Biochemist: The target is SdhE from Hyphomonadaceae, an assembly factor that helps attach FAD to succinate dehydrogenase, and the binder is a nanobody.

Target sequence: MEARRRKLKFRAWRRGFREMDLLMGSFADAHIGSFGESELDEFEGLLGVPDWEVYAWLIGQKPVPETHRGPVLDQLIAFRYAAQGG

Starting nanobody: QVQLQESGGGLVQPGGSLRLSCAASGDLSSDTAVGWYRQAPGHQRELVAVKTSDGITFYTESVKGRFTISRDNARKMVYLQMNSLKPEDTAVYYCNAQTFYLKGGRISIDNYWGQGTQVTVSS

In silico complex, binder last:
Amino acid sequence: MEARRRKLKFRAWRRGFREMDLLMGSFADAHIGSFGESELDEFEGLLGVPDWEVYAWLIGQKPVPETHRGPVLDQLIAFRYAAQGG
Amino acid sequence: QVQLQESGGGLVQPGGSLRLSCAASGDLSSDTAVGWYRQAPGHQRELVAVKTSDGITFYTESVKGRFTISRDNARKMVYLQMNSLKPEDTAVYYCNAQTFYLKGGRISIDNYWGQGTQVTVSS
Repeated sequence: MEARRRKLKFRAWRRGFREMDLLMGSFADAHIGSFGESELDEFEGLLGVPDWEVYAWLIGQKPVPETHRGPVLDQLIAFRYAAQGG
Repeated sequence: QVQLQESGGGLVQPGGSLRLSCAASGDLSSDTAVGWYRQAPGHQRELVAVKTSDGITFYTESVKGRFTISRDNARKMVYLQMNSLKPEDTAVYYCNAQTFYLKGGRISIDNYWGQGTQVTVSS
């Protein structure tokens, strides 16, 4: 469990472009310690989606497909919203 | 603090073109994503185009192939070239800049908006 969390945090910081590095990596740092096995499975799945696709969901360019909806993605959306200052 | 000012809006016939410009008051950092959003009367503000700090572009489906976002860092300008305009493109267009950074290991996103420029496509 701890080795899995460390591996996923490492992957979260190594994305395909800077905005995703910062967003996904800091999200993992803040939340992965509280994830159970099903949340870790969902998060690992999100790390396997092309970064530009996840980012398109986060900025509202595309709707989230039902196959990817879940509590971790909901938390990531809220996390990005909370990171915006004014 | 970055201030954004749009220009280039106006009245145009269907099928026509306009180029929107957005001037920034300060240097946009290499960590800044730029974008254009629009709002028609009675609708929520919607994404039109985004260009990430690494140059990856996103467009809402209804404008793909017709609109192009670009930026000129030397001139501190963001542009939206709008071709083949349709009445449904009528809206106030807003320039947006978002700067992503870490402060104490926590992500922060500074979010800047322009005042908007009206685009009207008359049938």

Where do they meet?

Structural biologist: On a mostly helical surface. With each chain numbered sequentially, the nanobody's CDR1 and CDR2 meet the target's F17, R18 and E19, while CDR2 and the framework cover its W52, Y55, A56, I59 and Q61. CDR3 reaches across the target's W13, L22 and L23 to the stretch from F79 to G85. Every structure and binding verdict here comes from computation, not experiment.

Biochemist: Then take the starting design as the incumbent, the best so far. What does Q98Y/N111T in CDR3 do?

Structural biologist: The modelled interface deteriorates sharply. The binder's Q98 hydrogen-bonds to the target's R80, and N111 grazes its Q84. The mutant has no reliable predicted pose, so there are no new contacts to read, and neither mutation can be blamed alone.

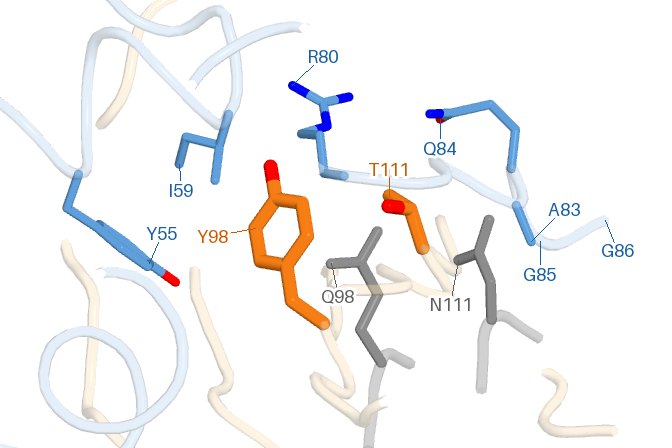
Q98Y/N111T near the target's R80, A83 and Q84, with old side chains gray, new ones orange and target residues blue. These views use one predicted model apiece and draw its polar contacts as dashes; the description keeps to bonds found in a majority of the models.

Biochemist: What about F100L, also in CDR3?

Structural biologist: It is expected to be a weaker binder. Phenylalanine rests against the target's E19 and Y55. Leucine keeps E19, reaches L23 and adds a backbone hydrogen bond to R18, but loses Y55. The aromatic contact is probably worth more than those gains.

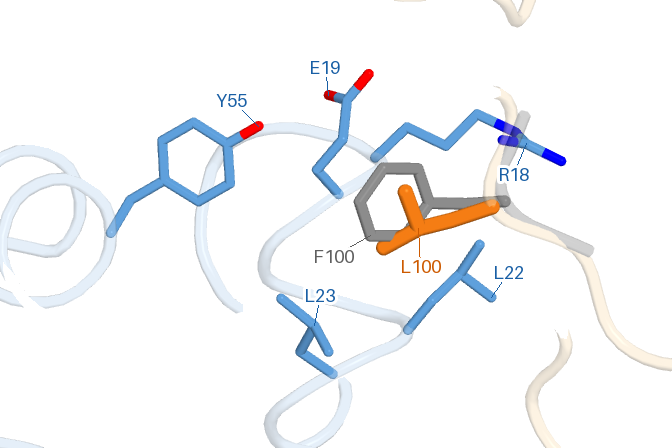
F100L with the target's R18, E19, L23 and Y55.

Biochemist: The binder's D54, in CDR2, sits near a like charge, the target's E19. How does D54Y fare?

Structural biologist: The modelled interface deteriorates. Tyrosine removes that repulsion and lies against the target's F17 and R18, but gives up aspartate's hydrogen bond to the R18 backbone. That bond seems to outweigh the awkward charge.

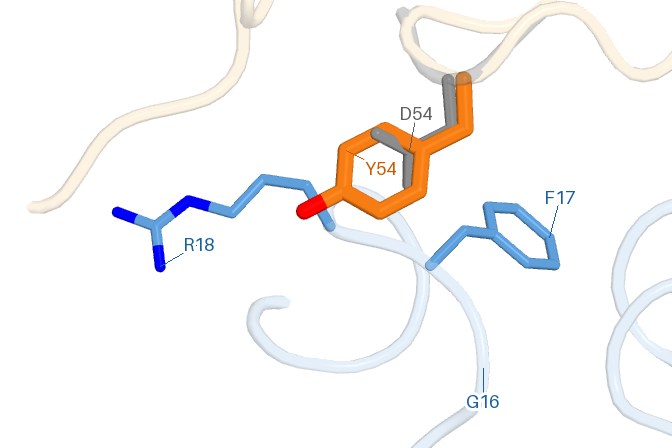
D54Y beside the target's G16, F17 and R18.

Biochemist: And T52N/I56W in the same loop?

Structural biologist: The modelled interface holds about level, so the incumbent stays. Both original residues lean on the target's F17. Asparagine keeps that contact and hydrogen-bonds to E19, whereas tryptophan leaves F17 and only brushes G16. Backbone bonds also appear from the binder's L47 and F100. Gains and losses may cancel.

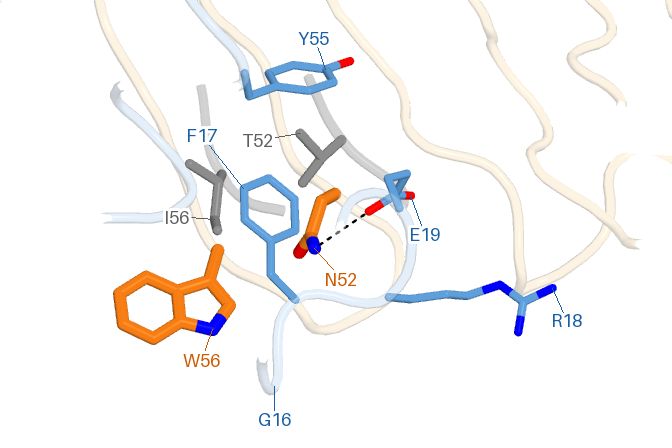
T52N/I56W with the target's G16, F17 and E19.

Biochemist: What happens with D31R in CDR1?

Structural biologist: This mutant is expected to bind more weakly. Aspartate forms a salt bridge with the target's R18. Arginine still touches R18, but puts two positive charges together, the likely cause. The binder's L102 also loses the target's W13, though I109 gains R80.

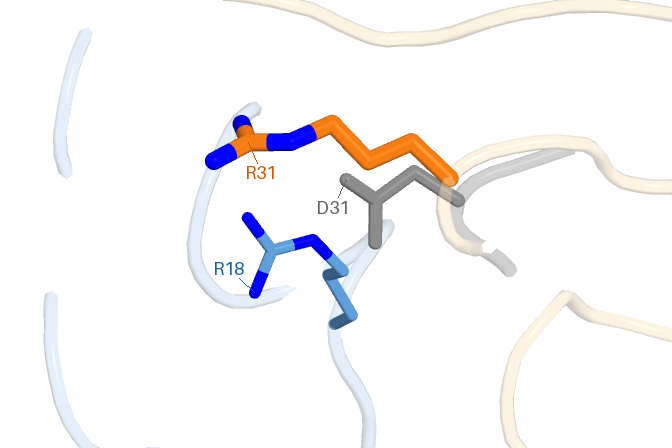
D31R next to the target's R18.

Biochemist: How about I109V in CDR3, just one carbon fewer?

Structural biologist: It is expected to be a much weaker binder. Isoleucine sits against the target's A83 and Q84, with backbone-to-backbone hydrogen bonds to A83 and G85. Valine preserves the bonds, but its packing moves to R80. Other contacts shuffle, with the target's W13 losing the binder's L102 and its I59 losing L47. The shorter side chain may seat the whole nanobody differently.

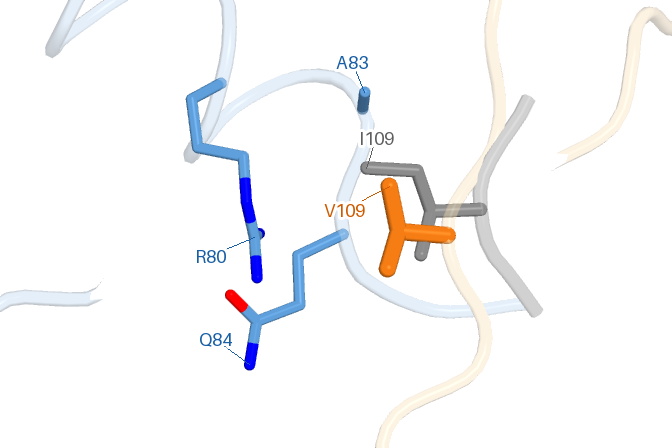
I109V with the target's R80, A83 and Q84.

Biochemist: What does L102Q/G105R do to that loop?

Structural biologist: The modelled interface deteriorates. The binder's L102 lies against the target's W13 and L22, and G105 just skims S26. Neither replacement makes a lasting contact. Losing a hydrophobic side chain from a hydrophobic patch is a plausible cause, but the arginine may contribute too.

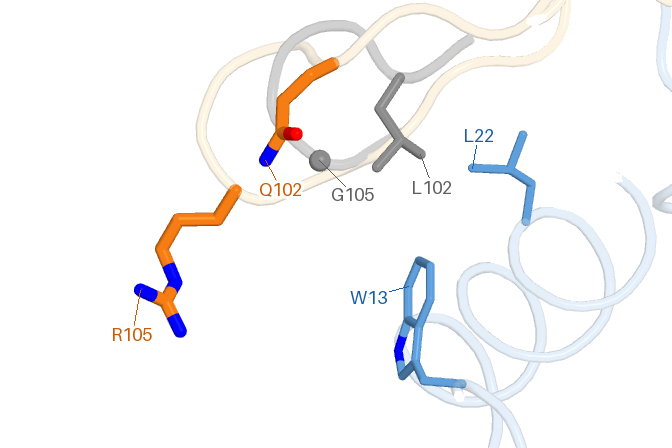
L102Q/G105R near the target's W13 and L22.

Biochemist: And S30M/I109M, spanning CDR1 and CDR3?

Structural biologist: Expect a far weaker binder, with no dependable pose in the prediction. The binder's S30 has no stable contact to lose, while I109 holds the target's A83 and Q84. That makes flexible methionine at 109 the likelier culprit, although the pair cannot settle it.

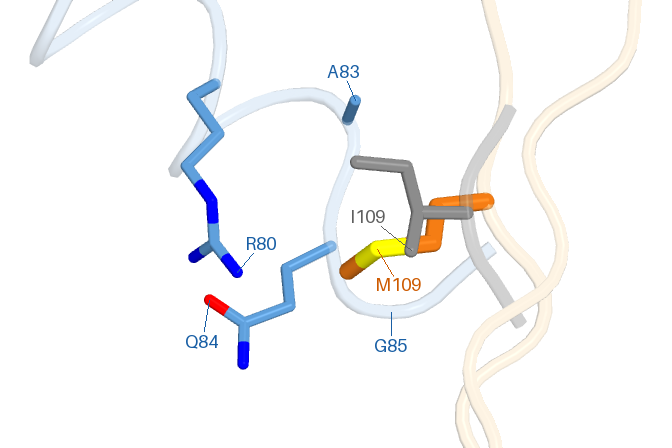
I109M with the target's R80, A83, Q84 and G85.

Biochemist: Back in CDR2, what about S53G?

Structural biologist: It is expected to be a weaker binder. Serine hydrogen-bonds to the target's E19 through both backbone and side chain, and glycine keeps only the backbone bond. The binder's L102 also slips off the target's W13. The hydroxyl appears to be a useful partner for the carboxylate.

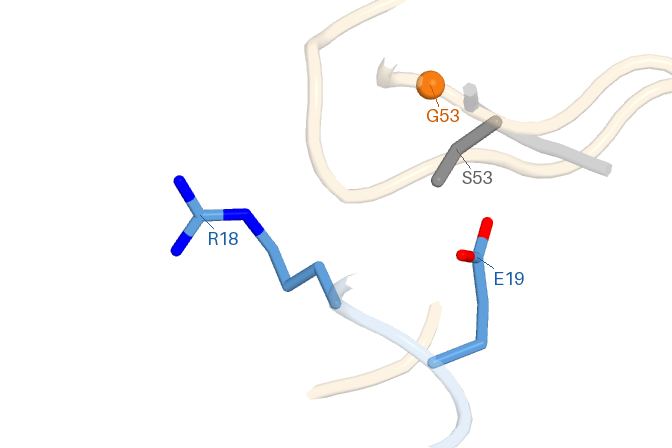
S53G beside the target's R18 and E19.

Biochemist: How does I109L compare, with the same atoms branched differently?

Structural biologist: The modelled interface deteriorates. Leucine retains the packing on the target's A83 and Q84 and the backbone bond to A83, but not the one to G85. The binder's F100 gains a backbone bond to R18. Together with valine, this suggests that both length and branching matter at 109.

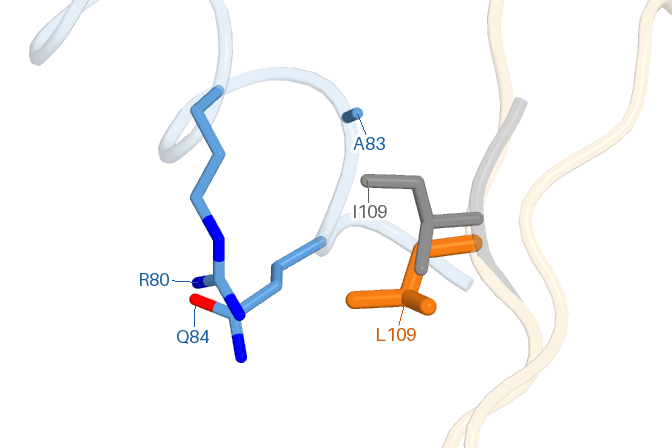
I109L with the target's R80, A83 and Q84.

Biochemist: What comes of A33S in CDR1?

Structural biologist: The modelled interface improves, and this mutant becomes the incumbent. Alanine and serine both merely graze the target's E19, so local contacts don't explain it. Elsewhere, the binder's Q98 gains a hydrogen bond to the target's Q84 and F100 a backbone bond to R18, while L47 loses Q61. The effect may be indirect, through how the loops settle.

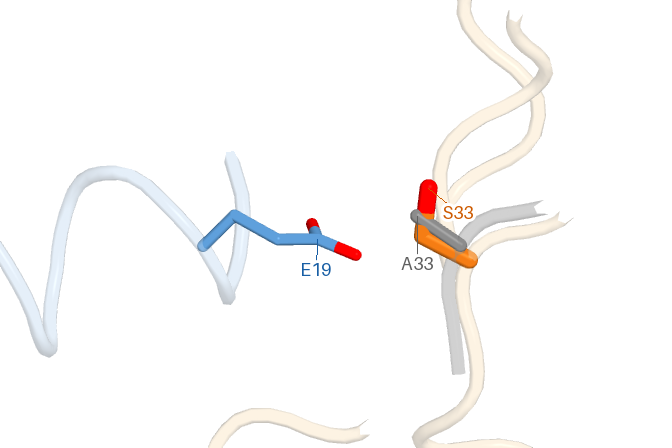
A33S near the target's E19.

Biochemist: With A33S carried forward, what does F58M do in CDR2?

Structural biologist: It is expected to be a weaker binder than the incumbent. Phenylalanine spans the target's W52, Y55, A56 and I59, while methionine reaches only Y55. The binder's V50 also loses the target's I59, and Q98 its bond to Q84, though L47 regains Q61. A broad, flat ring seems to suit this hydrophobic patch better than a thin chain.

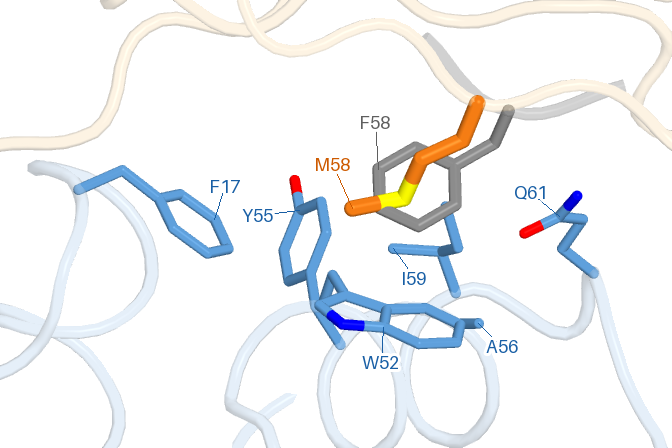
F58M with the target's W52, Y55, A56 and I59.

Biochemist: And V50W/F58E, both in CDR2?

Structural biologist: The modelled interface deteriorates severely, and no trustworthy pose emerges. In the incumbent, the binder's V50 touches the target's I59 beside the patch covered by F58. Glutamate would bring charge to that nonpolar surface, and tryptophan could crowd it. Either or both might be responsible.

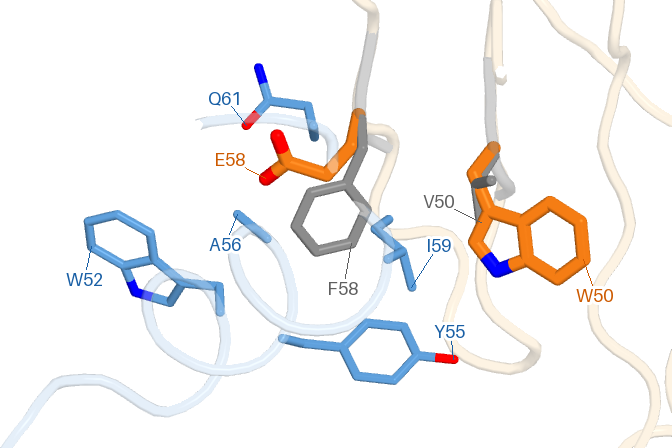
V50W/F58E laid onto the earlier design's pose, with the target's W52, Y55, A56 and I59.

Biochemist: What about T32S/I107L, in CDR1 and CDR3?

Structural biologist: This one is expected to be a stronger binder, and it takes over as incumbent. The binder's T32 has no consistent contact, and serine only brushes the target's E19. At 107, leucine keeps the target's L22, L23 and F79 and trades polar S26 for A83. That more hydrophobic setting may suit it, but the credit belongs to the pair.

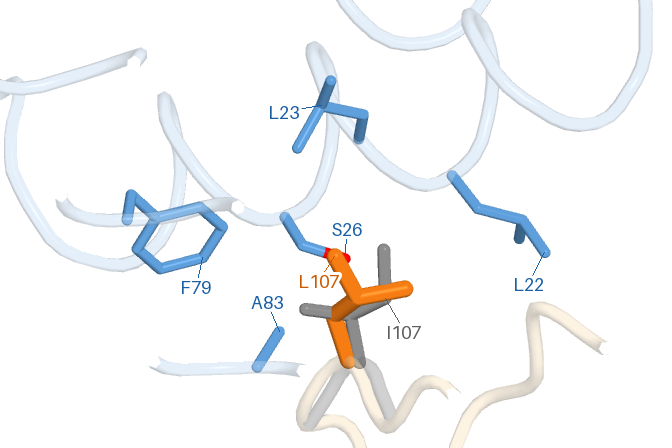
I107L among the target's L22, L23, S26, F79 and A83.

Biochemist: Building on A33S and T32S/I107L, how does L107I/I109T fare?

Structural biologist: The modelled interface deteriorates greatly. Isoleucine at 107 keeps leucine's contacts and regains the target's S26. Threonine at 109 adds a hydrogen bond to the A83 backbone but stops packing against that residue, leaving Q84. The binder's T52 and F100 gain contacts too, so more contacts need not mean a better prediction. Given valine's result, I suspect the short, polar threonine, though the reversal at 107 may share the cost.

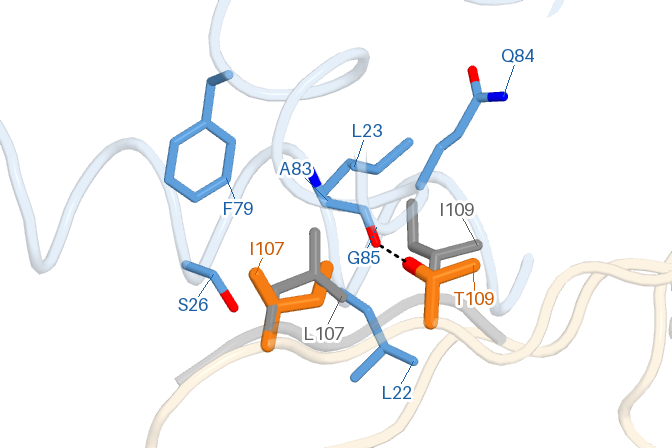
L107I/I109T with the target's L22, L23, F79, A83 and Q84.

Biochemist: And V50F/Y59W in CDR2?

Structural biologist: It is expected to bind more weakly than the incumbent. Phenylalanine keeps the target's I59 and adds Y55, while tryptophan preserves the backbone hydrogen bond to its Q61. The contacts don't explain the decline. Extra bulk might, but either mutation could be at fault.

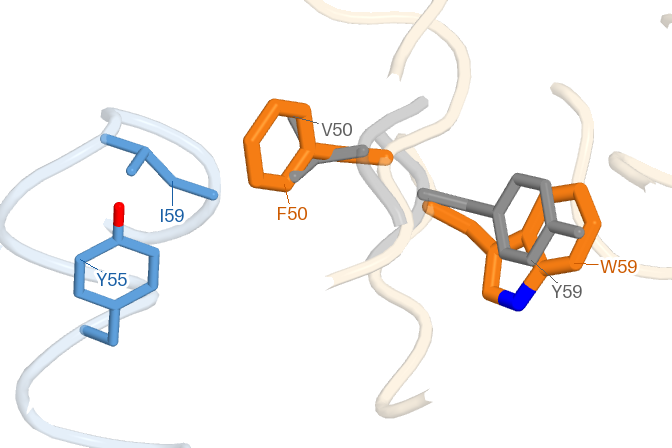
V50F/Y59W near the target's Y55 and I59.

Biochemist: Which design comes out best overall?

Structural biologist: The one carrying T32S/A33S/I107L. It is expected to be a much stronger binder than the starting nanobody, and its interface is predicted with confidence.

Final sequence: QVQLQESGGGLVQPGGSLRLSCAASGDLSSDSSVGWYRQAPGHQRELVAVKTSDGITFYTESVKGRFTISRDNARKMVYLQMNSLKPEDTAVYYCNAQTFYLKGGRLSIDNYWGQGTQVTVSS

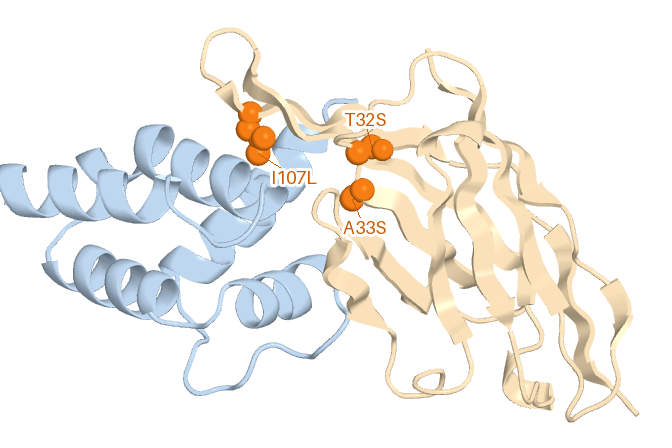
The whole final complex, with the target pale blue, the binder pale orange and side chains that differ from the start as orange spheres.

Biochemist: So what does this target want from a binder?

Structural biologist: The predictions favor well-fitted hydrophobic side chains supported by hydrogen bonds. They prefer phenylalanine at binder position 58, over the target's W52, Y55, A56 and I59, and at 100, against Y55. Isoleucine at 109, on the target's A83 and Q84, beats every replacement tried. With less certainty, since they change only in pairs, they favor leucine at 102 for the target's W13 and L22, and at 107 for L22, L23, F79 and A83.

Around the target's R18 and E19, they favor the binder's S53 and D54 for hydrogen bonding, aspartate over arginine at 31, and serine at 33, perhaps also at 32. The binder's Q98 and N111 end up hydrogen-bonded to the target's Q84.

The predictions discourage positive charge facing the target's R18, giving up the rings at binder positions 58 and 100, and shortening or reshaping 109. Large aromatics at 50 and polar residues on the hydrophobic patches also look unfavorable, though that evidence comes only from paired mutations.